# Design review: a minibinder against DndB

The target is DNA sulfur modification protein DndB, from Actinomycetes.

Target sequence: MGSSVTPQPAESPTSAGFEYVFPAIRGIQAGREFYVSMCPLRLIPKIFLFDEDELAPEVRAQRTLNKGRLPALTRYIIDNPTDYVFSALTASVDGDIRFEGIADSGVGMRAGQIRVSMAARFLINDGQHRRAAIEQALKENPDLGEETIAVVFFHDAGLARCQQMFADLNRHAVRAAPLHRSAVRPPR

Starting binder: GKLTLEQFIEAVRRASKRSKGDINVFRNYLIRIFGRAKRDGLSAEEMAKLEAEARKLALEIIEANQ

A model of the two together, with the target as the first chain:
Amino acid sequence: MGSSVTPQPAESPTSAGFEYVFPAIRGIQAGREFYVSMCPLRLIPKIFLFDEDELAPEVRAQRTLNKGRLPALTRYIIDNPTDYVFSALTASVDGDIRFEGIADSGVGMRAGQIRVSMAARFLINDGQHRRAAIEQALKENPDLGEETIAVVFFHDAGLARCQQMFADLNRHAVRAAPLHRSAVRPPR
Amino acid sequence: GKLTLEQFIEAVRRASKRSKGDINVFRNYLIRIFGRAKRDGLSAEEMAKLEAEARKLALEIIEANQ
């Protein structure tokens, strides 16, 4: 493998589209691959959009981020730039995700990087307040964007189907109770 | 080993009961169940049957909470 820095002809960056690339360790639980990765804070708000509304029942359960907790977490990051600690976020991803190990044997088969399509569907399973606090902290101090947080990605092939099912159910629930919650409609 | 459609339907029903009326908990169970059913190779017809049961139970939870 040469160390040449000679400019290369276009090697198909356009054919790959937009991808996130993160260092990662590959794991398996219950026959399902998952990845422990390190993600720049600047990308966290872009990857995980809390207010996607096709999950309205889910949004209702998580729609009200604790207003006292969010400012406190935001202040925690901003006021403690040399010693803040956030635990890992946990997320489901449905879409194109690939792992590339640094070696063909030994521990290097499990250490490497993941490539995640920006077109993949993402859902935070744990860490909603931390995600929101990161977004707010970056507005005050963009220099935090190159710091990192651990994100555990689970490759969940059922996520997209589940999201679509609940988006459809949300539309039926809204139509069944247009003004008041005084009436019960039959299941659709 | 691979699970059958009947076992997946039973898993959806157990997940509904374990959710105790919390639609978000049920949704999280369903993500895992649908993912496993797809990996185990359920046919498109079988997946549609599984989704129909899940949809029915989800509606019951949503309506009970209204």

All structures and shifts in binding described here are computed, not measured.

## Round 1: arginine 32 to lysine

On the binder's second helix, Arg32 lies against the target's own Arg32 despite their like charges. Changing it to lysine brings a large predicted loss, and the starting design remains the parent. The variant cannot be placed reliably on the target. Charge is conserved, so arginine's shape or hydrogen bonding may matter, though the contacts do not show how.

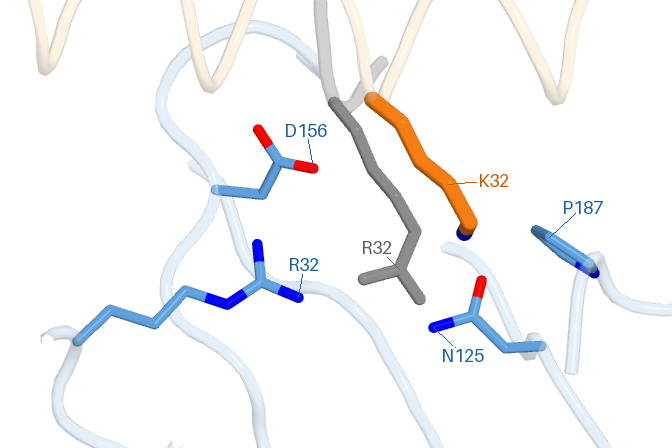
Arginine 32 to lysine, with the old side chain gray, the new one orange, and target Arg32, Asn125 and Asp156 blue. Here and below, any dashes link polar atoms that lie close in one sampled model; the text follows the consensus of the predictions, so the two can differ.

## Round 2: asparagine 24 to phenylalanine

Binder Asn24, early in helix 2, has no consistent partner on the target. With phenylalanine here, computed binding goes up sharply, and this design becomes the parent. The ring meets target Leu55 and Arg63, probably covering previously unused surface. Binder Arg27 also gains a salt bridge to target Glu52, and binder Asn65 a hydrogen bond to target Gln62.

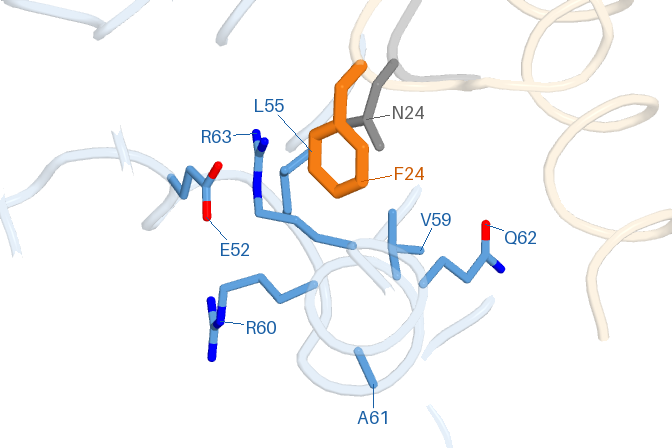
Asparagine 24 to phenylalanine, with target Glu52, Leu55, Gln62 and Arg63.

## Round 3: isoleucine 31 to methionine

Midway along helix 2, binder Ile31 nestles among target Leu123, Asp156, Leu159 and Cys162. Methionine comes out behind in the prediction and is dropped. It reaches target Ser92 but loses Leu123, suggesting that a long, flexible chain fits this site less well than a compact, branched one.

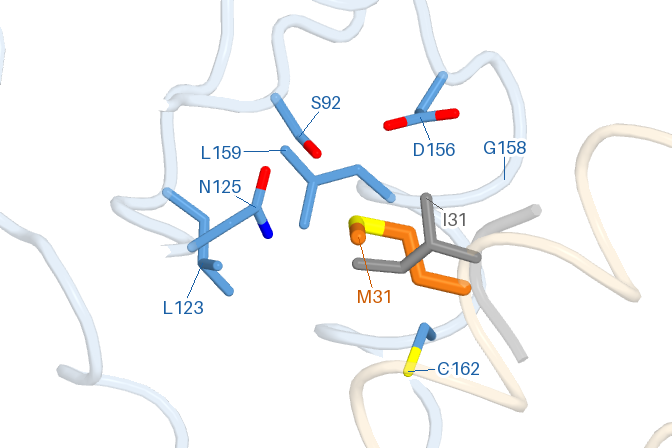
Isoleucine 31 to methionine, among target Ser92, Leu123, Leu159 and Cys162.

## Round 4: phenylalanine 8 to glutamine, lysine 38 to methionine, methionine 47 to phenylalanine

In the parent, Phe8 on helix 1 makes no lasting target contact, Lys38 on helix 2 grazes target Ala157, and Met47 on helix 3 leans on target Arg161. The set is predicted to be beneficial, and all three changes carry forward.

Binder Gln8 stays off the interface, Met38 settles against target Ala157, and Phe47 keeps the contact with target Arg161. Better packing around these target residues is plausible, but this round cannot credit any single change.

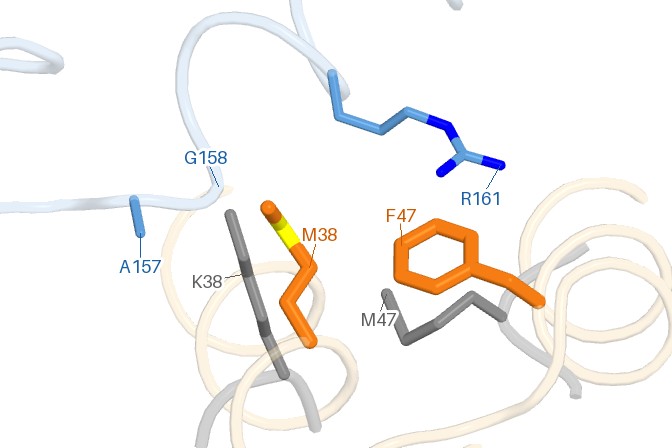
Lysine 38 to methionine and methionine 47 to phenylalanine, with target Ala157, Gly158 and Arg161.

## Round 5: phenylalanine 24 to glutamine, isoleucine 31 to valine, arginine 32 to proline

The parent's Phe24 touches target Leu55, Arg60, Gln62 and Arg63, its Ile31 fills the site by target Leu123, and its Arg32 faces target Arg32. Together the changes are expected to hurt badly, and none is kept.

Gln24 only skims target Leu55 and Gln128, Val31 loses target Leu123, and Pro32 hardly reaches target Asp156. The salt bridge to target Glu52 and a hydrogen bond to target Asn125 also disappear. Lost packing and a proline-distorted helix could both contribute.

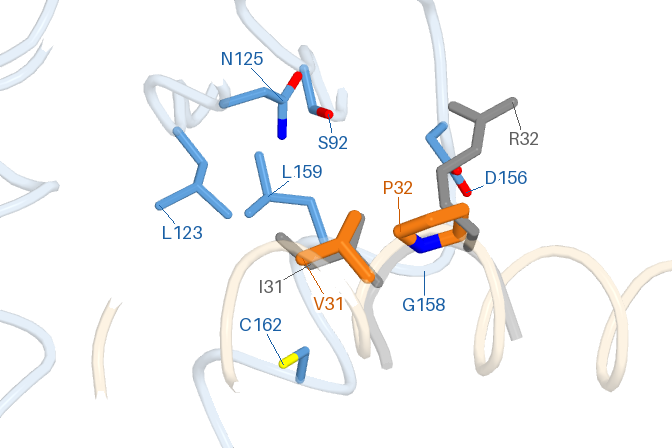
Isoleucine 31 to valine and arginine 32 to proline, with target Leu123, Asn125 and Asp156.

## Round 6: phenylalanine 24 to methionine

Methionine replaces the binder ring that rests on target Leu55, Arg60, Gln62 and Arg63. Computed binding goes down, so Phe24 stays. On the target, Met24 touches Glu52, Leu55 and Arg63 but not Arg60 or Gln62, and binder Arg27 loses its salt bridge. A broad ring seems to cover this patch better than a slender chain.

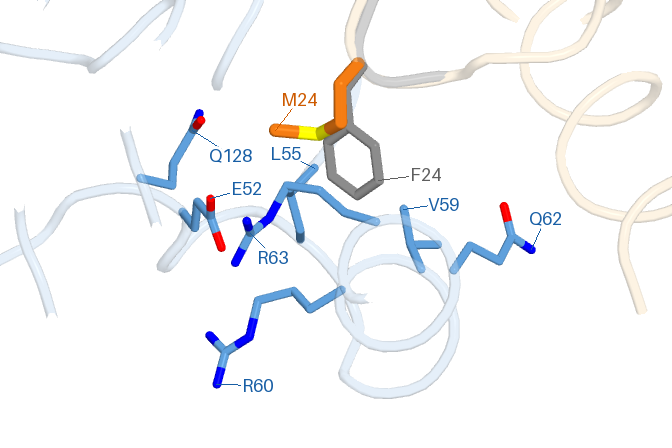
Phenylalanine 24 to methionine, with target Glu52, Leu55, Arg60, Gln62 and Arg63.

## Round 7: asparagine 28 to lysine

Binder Asn28, on helix 2, hydrogen-bonds to both the backbone and side chain of target Asn125. Lysine is predicted to be strongly deleterious and is discarded. It keeps the backbone bond but loses the side-chain bond, probably because a long amine cannot reproduce a short amide's geometry.

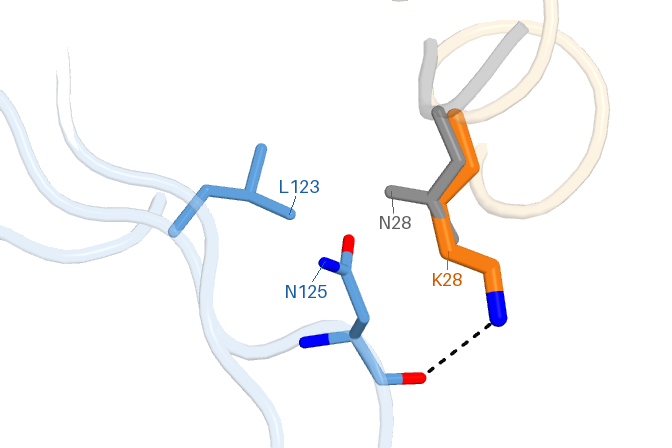
Asparagine 28 to lysine, beside target Leu123 and Asn125.

## Round 8: isoleucine 31 to tyrosine

Tyrosine takes the place of binder Ile31 among target Leu123, Asp156, Leu159 and Cys162. The predicted loss is large, and the parent stands. The ring gives up target Asp156 and extends to Gln163, and is likely too bulky for the site.

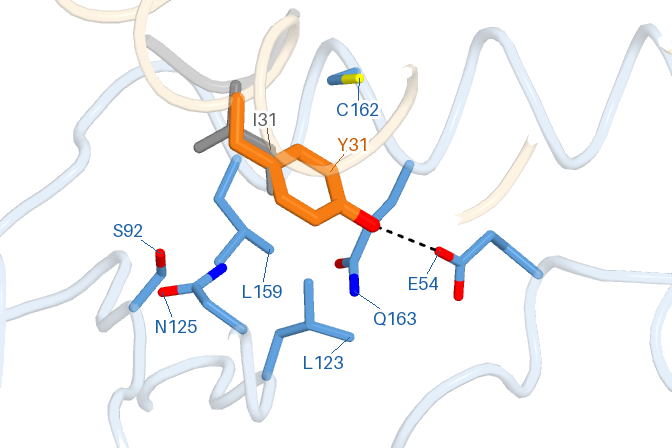
Isoleucine 31 to tyrosine, with target Leu123, Leu159, Cys162 and Gln163.

## Round 9: phenylalanine 34 to histidine

From helix 2, binder Phe34 lies along a target helix at Gly158, Arg161, Cys162 and Met165. Histidine comes out ahead in the prediction and joins the parent. It touches the same residues, while binder Phe24 picks up target Glu52. The local contacts do not explain the gain, though a smaller, more polar ring may suit the neighboring target arginine.

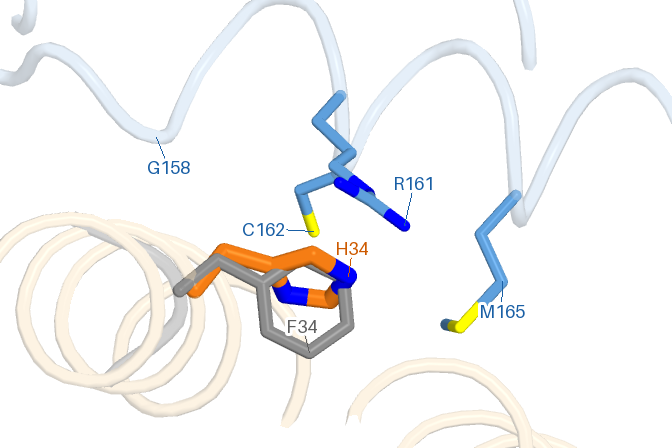
Phenylalanine 34 to histidine, against target Gly158, Arg161, Cys162 and Met165.

## Round 10: asparagine 28 to glutamate

An acid replaces the binder amide that hydrogen-bonds to target Asn125. Computed binding falls steeply, and Asn28 is retained. Glu28 still touches that target residue but forms no hydrogen bond to it, and the parent's salt bridge from Arg32 to target Asp156 is lost. As with lysine, a longer, charged chain appears unable to match the amide's bonding.

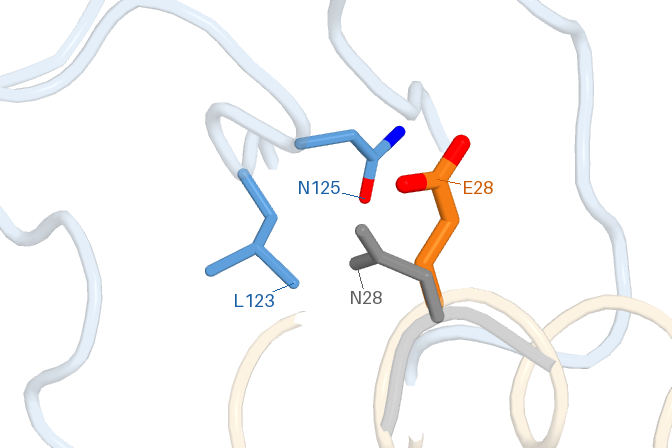
Asparagine 28 to glutamate, beside target Leu123 and Asn125.

## Round 11: phenylalanine 47 to leucine

Binder Phe47 rests against target Arg161. Leucine is expected to hurt and is not adopted. It still reaches the arginine, but binder His34 loses target Met165. An aromatic face may be a better partner for arginine's flat, charged end.

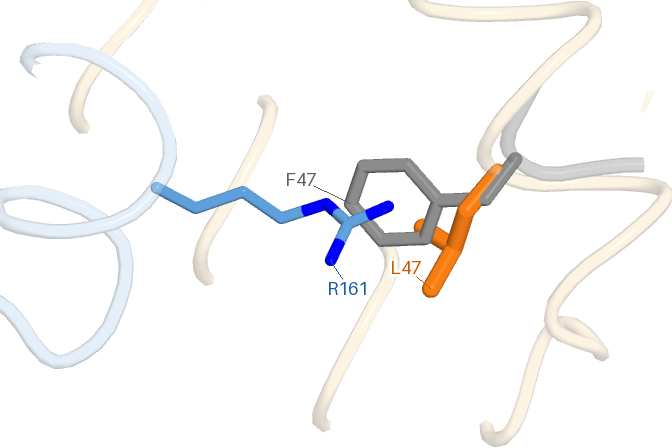
Phenylalanine 47 to leucine, beside target Arg161.

## Round 12: glycine 35 to leucine

Binder Gly35, on helix 2, just brushes target Gly158. Leucine comes out far behind in the prediction, leaving the parent unchanged. No dependable bound arrangement emerges, probably because the chains pass too close here to admit a bulky side chain.

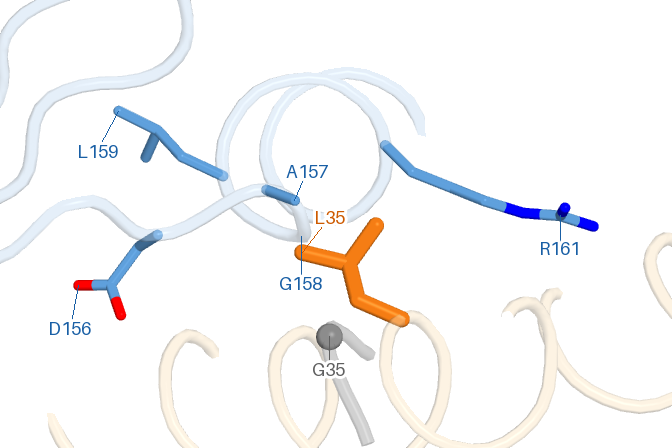
Glycine 35 to leucine, overlaid on the parent's pose near target Asp156, Ala157 and Gly158.

## Round 13: leucine 30 to tyrosine, arginine 39 to lysine, asparagine 65 to leucine

On binder helix 2, Leu30 contacts target Phe166 and Arg39 contacts target Arg32. On helix 3, Asn65 touches target Gln62. The combination gives a large predicted loss and is set aside. Its placement on the target is uncertain. Crowding by Tyr30 is one possibility, but the three effects cannot be separated.

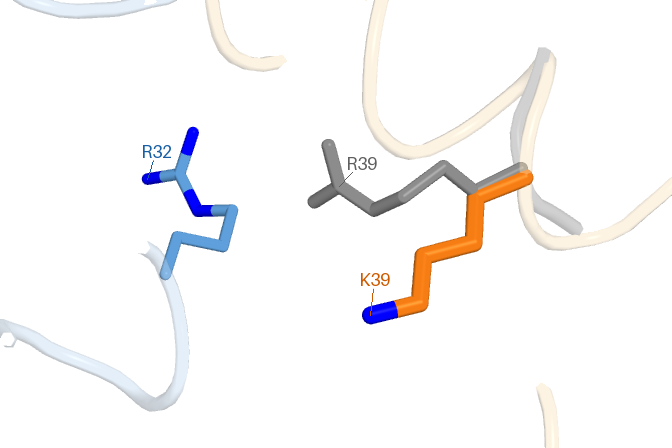
Arginine 39 to lysine, overlaid on the parent's pose beside target Arg32.

## Round 14: isoleucine 31 to lysine, glycine 35 to leucine, arginine 55 to aspartate

The parent's Ile31 occupies the site by target Leu159, its Gly35 approaches target Gly158, and its Arg55, on helix 3, lies across target Met165 and Leu169. These changes are predicted to be highly deleterious and go no further. No convincing complex is found. Leu35 has that effect alone and could suffice, though burying Lys31 may add a penalty.

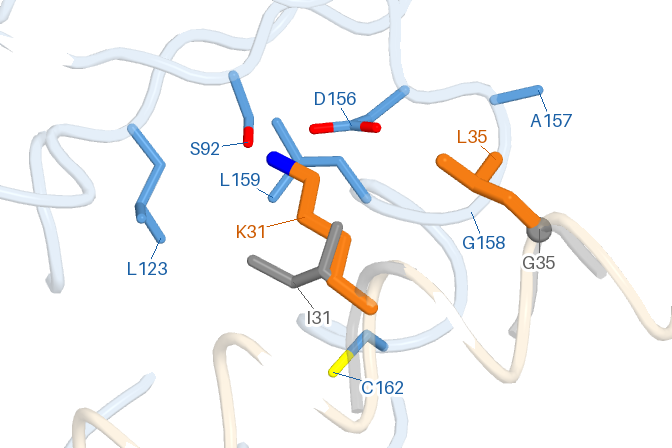
Isoleucine 31 to lysine and glycine 35 to leucine, overlaid on the parent's pose with target Leu123, Gly158 and Leu159.

## Round 15: glycine 35 to serine

Serine adds a small polar side chain where binder Gly35 grazes target Gly158. The change is predicted to be neutral, and the parent keeps glycine. Ser35 hydrogen-bonds to the backbone of target Ala157 and Gly158, which may only repay the cost of displacing water.

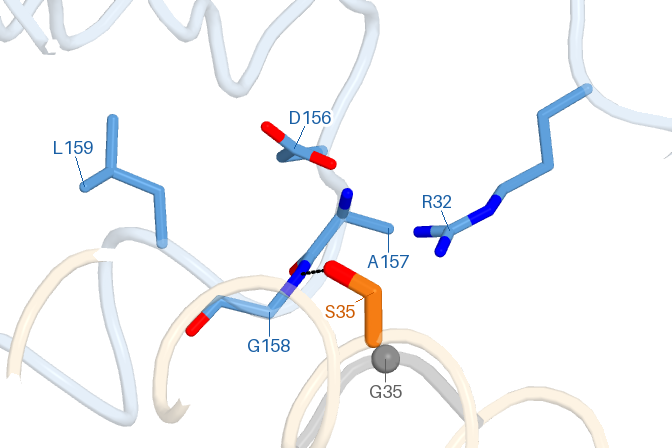
Glycine 35 to serine, with target Asp156, Ala157 and Gly158.

## Round 16: arginine 27 to phenylalanine, isoleucine 31 to tyrosine, arginine 32 to phenylalanine

Along binder helix 2, Arg27 pairs with target Glu52 and touches target Leu123 and Phe166, Ile31 sits by target Leu159, and Arg32 pairs with target Asp156. Computed binding drops heavily, and the parent is retained. The variant has no trustworthy docked position. Tyr31 alone is already a large predicted loss, and removing the salt bridges may compound it.

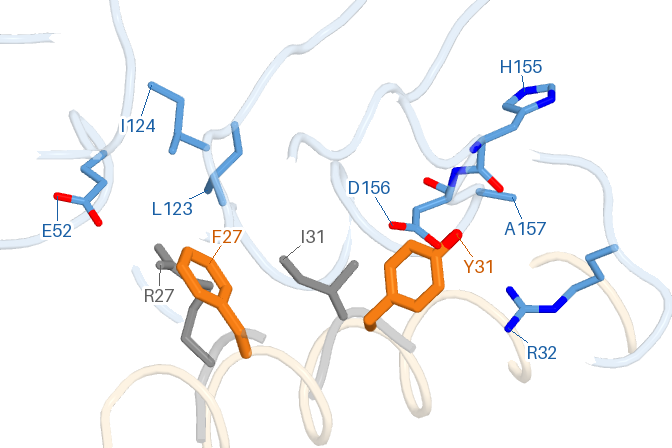
Arginine 27 to phenylalanine and isoleucine 31 to tyrosine, overlaid on the parent's pose with target Glu52, Leu123 and Asp156.

## Round 17: phenylalanine 47 to valine

Valine replaces the binder ring lying on target Arg161. The result is a predicted loss, so Phe47 remains. Val47 scarcely reaches the arginine, and binder His34 again loses target Met165. Like the leucine result, this suggests a preference for a large, flat side chain.

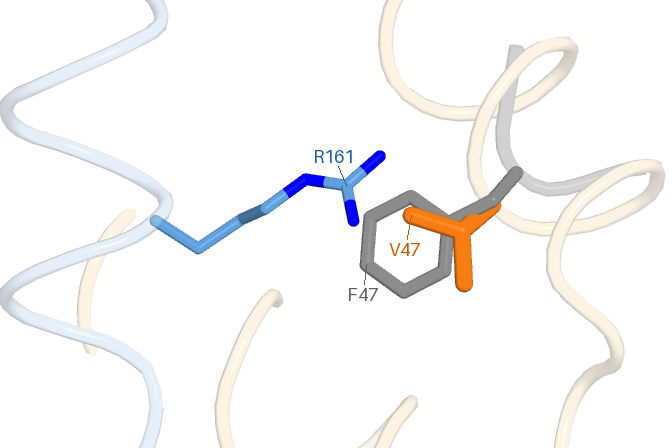
Phenylalanine 47 to valine, beside target Arg161.

## The final design and what DndB wants

The best design comes from round 9 and carries Gln8, Phe24, His34, Met38 and Phe47. It is far ahead of the start in the prediction, with a confidently modelled interface.

Final binder: GKLTLEQQIEAVRRASKRSKGDIFVFRNYLIRIHGRAMRDGLSAEEFAKLEAEARKLALEIIEANQ

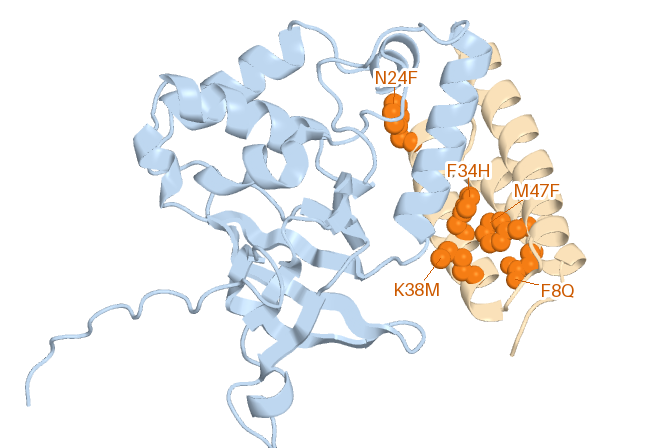
The final complex, with the target pale blue, the binder pale orange, and side chains that differ from the start as orange spheres.

The predictions favor an interface centered on binder helix 2. It needs an aromatic ring at 24 over target Leu55 and Arg63, asparagine at 28 to bond with target Asn125, and isoleucine at 31 among target Leu123, Leu159 and Cys162. Arginine is favored over lysine at 32, and histidine over phenylalanine at 34. On helix 3, phenylalanine at 47 suits target Arg161 better than leucine or valine does.

Other modelled contacts are not tested individually. Binder Arg27 pairs with target Glu52, and binder Ile23, Leu30, Arg55, Ala58 and Leu59 cover the hydrophobic strip of target Met165, Phe166 and Leu169.

The predictions argue against methionine at binder position 24, long charged residues at 28, longer or bulkier side chains at 31, and a large residue at 35, where serine is tolerated but brings no gain.